Fitting a nanobody to a MarR family regulator

A protein surface that mixes exposed hydrophobic groups with acids and bases poses an awkward chemical problem. A binder has to cover the greasy parts while compensating the polar groups for the water it displaces. The target here, a MarR family winged helix-turn-helix transcriptional regulator from Bacillota, presented such a surface across its strands and the adjoining loops and helices. The binder was a 117-residue nanobody. All structures and binding effects below were computed, and none was tested by experiment.

Target sequence: MHDSGFLIKLVDEAIERQVNNALRQRNLTLVQVWVLRSLNRKEDKTCSFKELEKILNVAQSTCAGIINRLAEKKFVECFTNPHDKRVKLARLTSTGENYVQDVEQEIIDFNDRLYAGISDEELKIFFSVLKKMYENME

Starting nanobody: QLQLVESGGGLVQAGGSLRLSCTASGSDYAMGWFRQGPGKEREFVAYITGFDGITYYADSVKGRFTISRDNAKNTLYLQMNSLKSEDTAVYYCAAEYWTPDNSTDVWGKGTRVTVSS

Modelled complex:
Amino acid sequence: MHDSGFLIKLVDEAIERQVNNALRQRNLTLVQVWVLRSLNRKEDKTCSFKELEKILNVAQSTCAGIINRLAEKKFVECFTNPHDKRVKLARLTSTGENYVQDVEQEIIDFNDRLYAGISDEELKIFFSVLKKMYENME
Amino acid sequence: QLQLVESGGGLVQAGGSLRLSCTASGSDYAMGWFRQGPGKEREFVAYITGFDGITYYADSVKGRFTISRDNAKNTLYLQMNSLKSEDTAVYYCAAEYWTPDNSTDVWGKGTRVTVSS
């Protein structure tokens, strides 16, 4: 039996290389796309900076830097919650929403390639095992 | 440097309408209206985001007030319909000057609205 940790690392590195190459012309990173997708899932397309810090599991300054770069590209807009001025909000713009829709199709196509030859039942077990492994290492 | 100039305040009878204007240099700021009634703290009225123009309202004014922006004229508006005596206040235009590290509010001097019964 081969080392599963090493295989996970190899798969992760291959995924990162392919996705980063696909995003190079857009000058975006995986984490920036993750922010955009997280916002897109919200009913009002809005998260607080604190929510995004939690989702990304990064330091406050790192999260703010990521959001600022997306705001420079007009994919998000930032403002203080008018009901509570201490809460900073990021909202997915219409421009960012259109970009996410294009990215979603690319993700579907990538996942089709990644999971080619793997049954739905195998994927259910795989995701369950990965979740348990992650929980064991917390 | 951002400067805000309000206009359009005045005396109006209950049930009437007024339109406030606020001239601002620049177009990408989130902007809004706040008000301070006699003996009360300044309170939020309406807000509009800088890029997509998404609007937010205080519950007390929903359905009666409409915030809008004309970027070609650098002007923020507040259309106030079905005015009530409790809408009597000094109305302030505000803009949020956003930076990644901090945001700073810029305030106008205010315009007075008096609603008589």

Residues are numbered sequentially along each chain, without an antibody numbering scheme. At the start, binder residues T49, F51, Y56, E96 and W98 lay along the target strand running through E77, C78, F79 and T80. Binder F34, F44, Y47 and D105 met the target loop carrying P82, H83 and K85, while binder D52 and I54 sat by target R91.

The first variant carried P100G, and its predicted affinity for the target improved. Proline had rested against N68 in a target helix. Glycine only grazed that residue, but neighboring binder D101 gained contact with target A64. Removing the proline ring may have freed the binder loop to settle differently. The edit was kept.

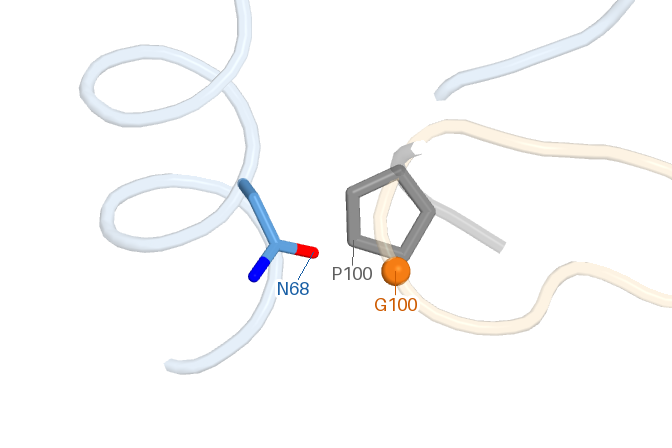
P100G near target N68, with the old side chain in gray, the new residue in orange and the target in blue. In every panel, a dashed line is a polar contact in that particular model; a bond that most other predictions lack is treated as absent in the text.

D52Y, I54E, Y56H and D101E together sent predicted binding far below that of the best design so far. Binder D52 had formed a salt bridge with target R91 and hydrogen-bonded to S94. Binder I54 had leaned on target R91, Y56 on target F79 and P82, and D101 on target A64. The variant could not be placed reliably, and no single edit could be blamed. All were discarded.

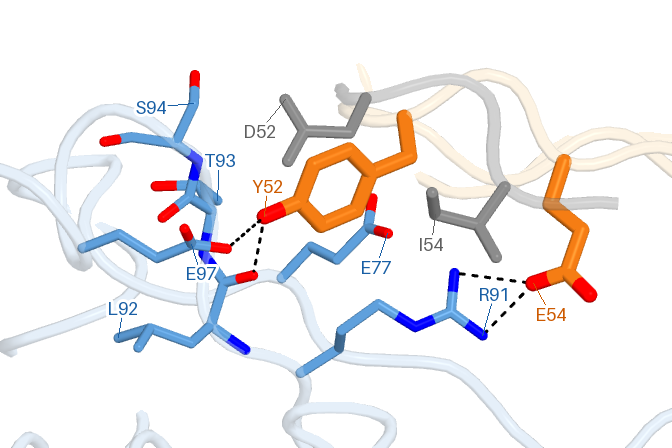
D52Y and I54E near target E77, R91, T93 and S94.

For W98Y, the computed verdict was strongly unfavorable. Tryptophan had nestled among target F49, C78, F79 and K88, whereas tyrosine yielded no trustworthy complex. Its hydroxyl may have been poorly suited to this largely nonpolar patch. W98 stayed.

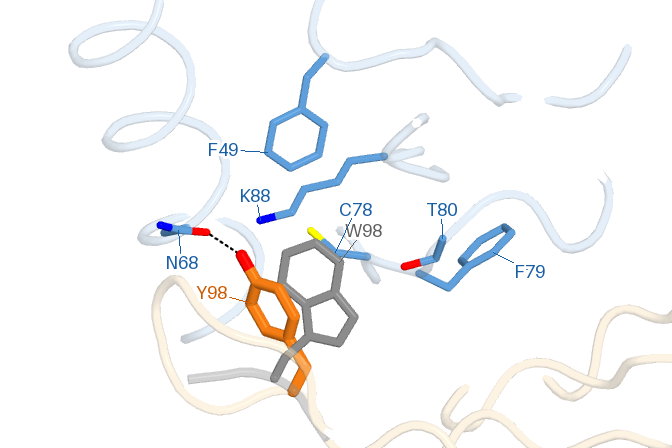
W98Y among target F49, C78, F79 and K88.

In the D52I variant, predicted affinity declined sharply. Isoleucine could reproduce neither the aspartate's salt bridge to target R91 nor its side-chain hydrogen bonding to target S94. No dependable binding geometry emerged, so the need for a polar group here was only an inference. The edit was dropped.

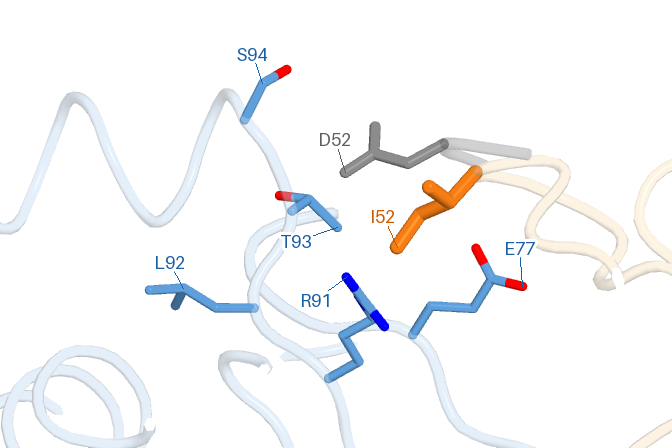
D52I beside target E77, R91, T93 and S94.

The T49I variant was classed as strongly affinity-reducing in the prediction. Threonine had hydrogen-bonded to target E77 while lying against E77 and F79. With isoleucine, the binder's placement became uncertain, perhaps because a bulkier hydrocarbon had replaced the hydroxyl. T49 was retained.

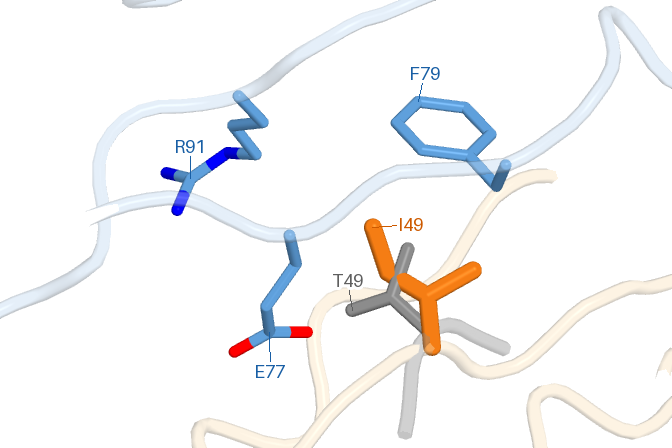
T49I beside target E77, F79 and R91.

With F51I, predicted binding went up. Like phenylalanine, isoleucine touched target K74, E77 and T93 and made a backbone hydrogen bond to E77, so its own contacts did not explain the gain. Elsewhere, binder D28 regained a salt bridge to target K74 seen in the starting model. F51I joined P100G in the best design so far.

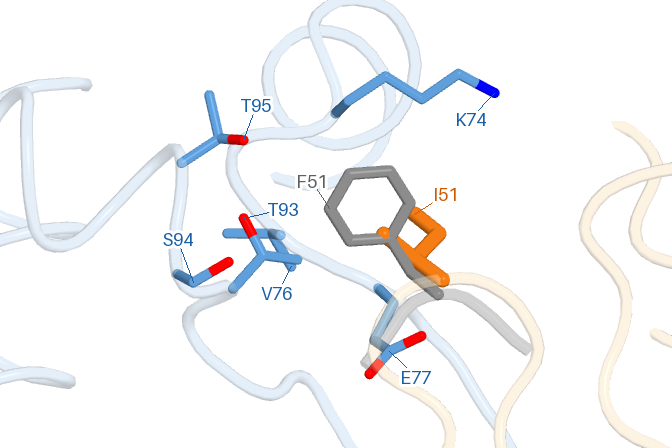
F51I among target K74, V76, E77 and T93.

Next came T49S, G50D, D52E and D101E, and predicted affinity worsened greatly. Binder T49, G50 and D52 had all been close to target E77, and binder D101 had met target A64 and K88. A new acid at position 50 might have been repelled by E77, but without a credible complex or separate edits the cause remained open. The set was rejected.

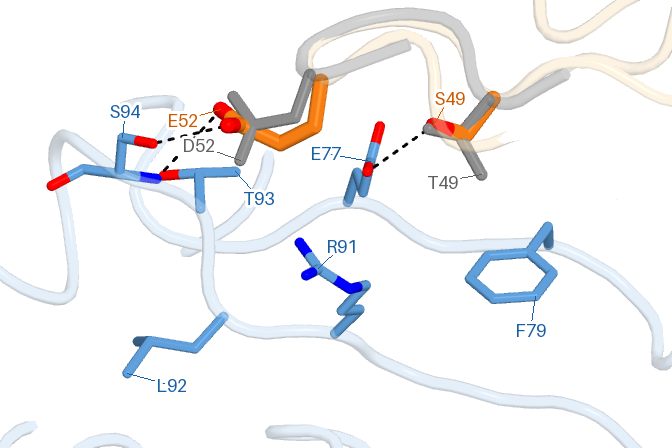
D52E and T49S near target E77, F79, R91 and S94.

W98F on the binder left predicted binding about level with the best design so far. Phenylalanine preserved the contacts with target F49, C78, F79 and K88 and also reached T80, while binder D52 gained a backbone hydrogen bond to target E77. A smaller ring thus seemed acceptable, pointing to the hydroxyl as tyrosine's likely problem. With no clear gain, W98 remained.

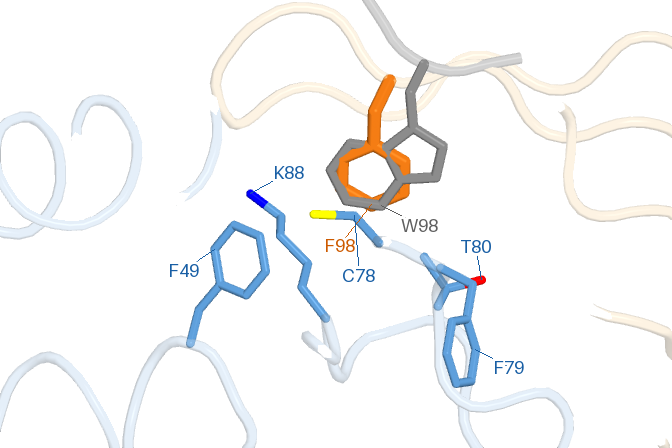
W98F among target F49, C78, F79, T80 and K88.

Turning to D101I, the modeled verdict was unfavorable. Isoleucine kept the contact with target A64 and the backbone hydrogen bond to target K88, and added packing against target F49 and N68. However, binder W98 lost its contact with F49. The new side chain may have gained its place at its neighbor's expense, and it was not adopted.

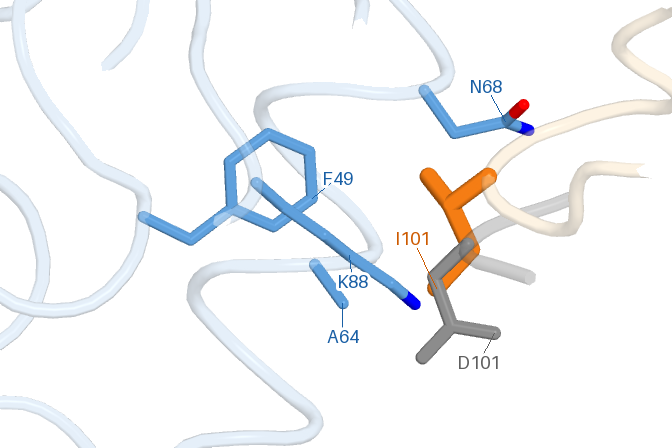
D101I near target F49, A64, N68 and K88.

For the variant combining I51N, I54Q, E96N and G100Y, expected affinity fell steeply. Polar amides replaced the isoleucines that had covered target K74, E77, T93 and R91. Also removed were the glutamate that had hydrogen-bonded to target T80 and the small glycine beside target N68. Any of these changes could have mattered, and the modeling found no convincing arrangement to distinguish them. None was kept.

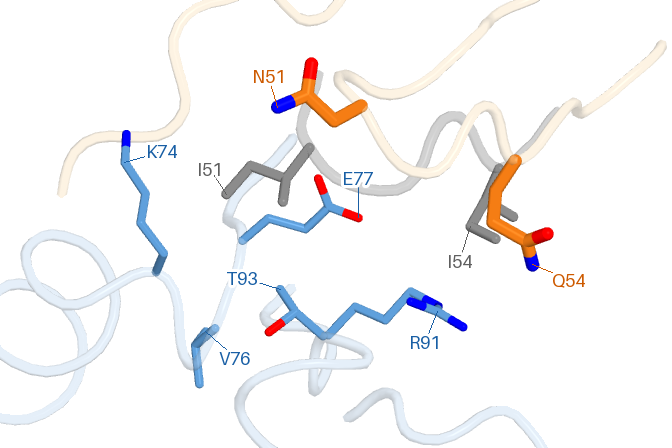
I51N and I54Q, laid onto the earlier design's pose, near target K74, E77, R91 and T93.

The combination of I54V, G100P, N102G and S103R was predicted to be affinity-reducing. Valine still lay against target R91, glycine gave up a marginal contact with target K88, and arginine gained a hydrogen bond to target T80. But binder D101 lost its hold on target A64 and K88, and binder D105 lost its salt bridge to target K85. The returning proline, which only skimmed target N68 and E72, was a plausible cause given the earlier P100G result. The set was discarded.

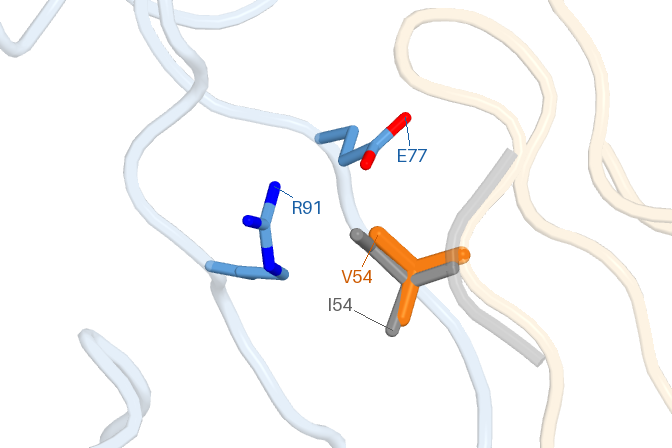
I54V beside target E77 and R91.

With Y56D, predicted binding went down. The tyrosine ring had covered target F79 and P82, whereas aspartate scarcely reached P82 and H83. Binder G50 gained a backbone hydrogen bond to target E77, and binder E96 a salt bridge to target K85, but these apparently did not repay the lost aromatic packing. Y56 stayed.

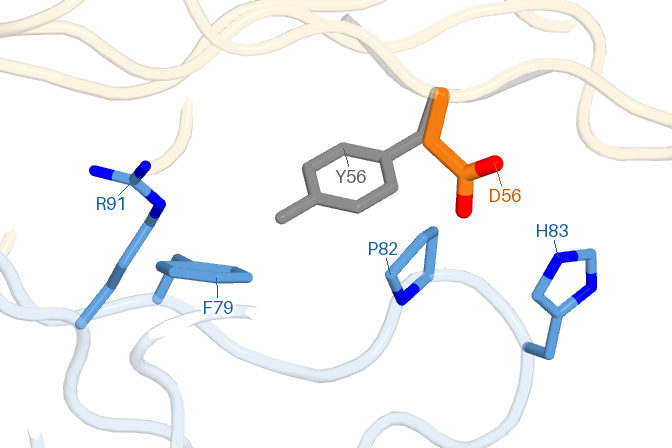
Y56D near target F79, P82, H83 and R91.

N102W followed, and predicted affinity was roughly maintained. Asparagine had merely brushed target K88, and tryptophan found no lasting partner. A large hydrophobic side chain presumably offered little without a surface to bury against. The edit was not carried forward.

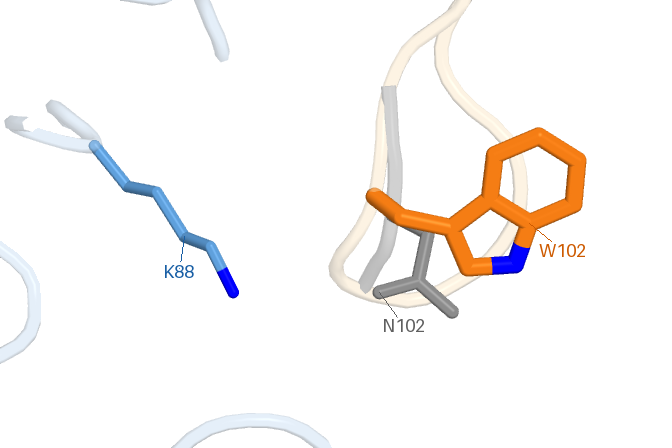
N102W shown with target K88.

G50I on the binder lowered predicted binding relative to the best design so far. Glycine had hardly touched target E77, and isoleucine made a backbone hydrogen bond to it, while binder D28 lost its salt bridge to target K74. The added bulk may have shifted the surrounding loops, though the contacts left this unsettled. G50 was retained.

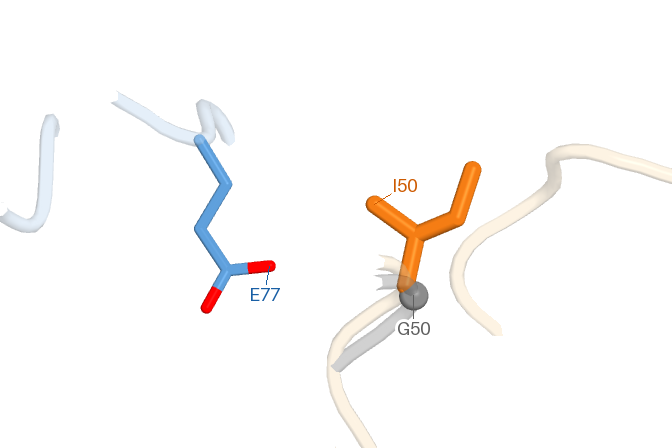
G50I beside target E77.

For D28N, D52E, I54V and S103V together, the computed verdict was strongly favorable. Binder N28 gave up the salt bridge to target K74. Binder E52 lacked the aspartate's bridge to target R91, but kept its hydrogen bonds to target S94 and traded a close approach of like charges at target E77 for packing and a backbone hydrogen bond. Binder V54 still met target R91, and V103 settled against target T80, which serine had only grazed. Target K85 gained a hydrogen bond from binder Y47 and a salt bridge from binder E96. Reduced repulsion and added packing could both have helped, but no edit was isolated, and D52E and I54V had each appeared in poorer combinations. The whole set was kept.

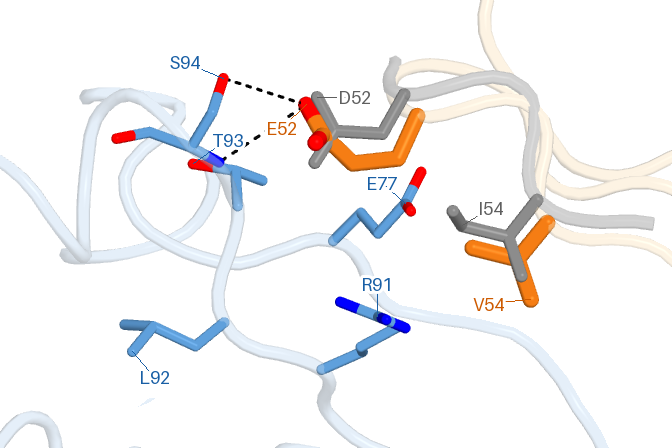
D52E and I54V near target E77, R91, T93 and S94.

That variant was the best overall, with a confidently modeled interface and far better predicted binding than the start. It carried D28N, F51I, D52E, I54V, P100G and S103V.

Final nanobody: QLQLVESGGGLVQAGGSLRLSCTASGSNYAMGWFRQGPGKEREFVAYITGIEGVTYYADSVKGRFTISRDNAKNTLYLQMNSLKSEDTAVYYCAAEYWTGDNVTDVWGKGTRVTVSS

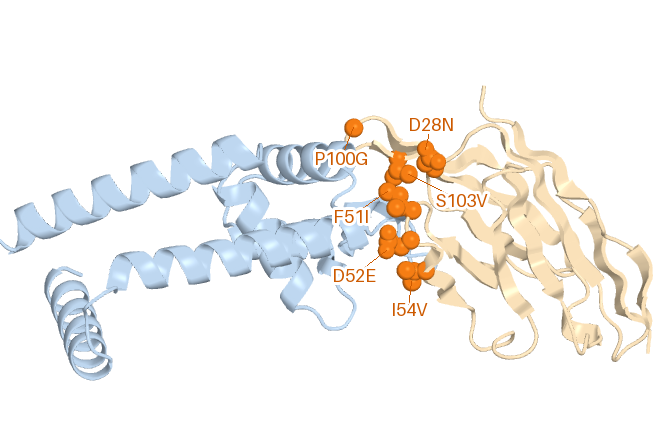
The whole final complex, with the target in pale blue, the binder in pale orange and side chains that differ from the start as orange spheres.

The predictions favored a binder that followed the target strand from E77 to T80 with both hydrogen bonds and nonpolar cover. Around target E77, that meant threonine at binder position 49, glycine at 50, isoleucine at 51 and an acid at 52 able to hydrogen-bond to target S94. Around target F79, it meant tyrosine at binder position 56 and tryptophan or phenylalanine at 98, with glycine preferred at 100. The best model also placed binder E96 and V103 on target T80, V54 on target R91, and Y47, E96 and D105 around target K85, although these roles were not tested singly.

The predictions argued against isoleucine at binder positions 49, 50, 52 and 101, aspartate at 56, tyrosine at 98 and proline at 100. They also favored judging each edit across the whole interface, since a new contact at one position could come with a loss at another.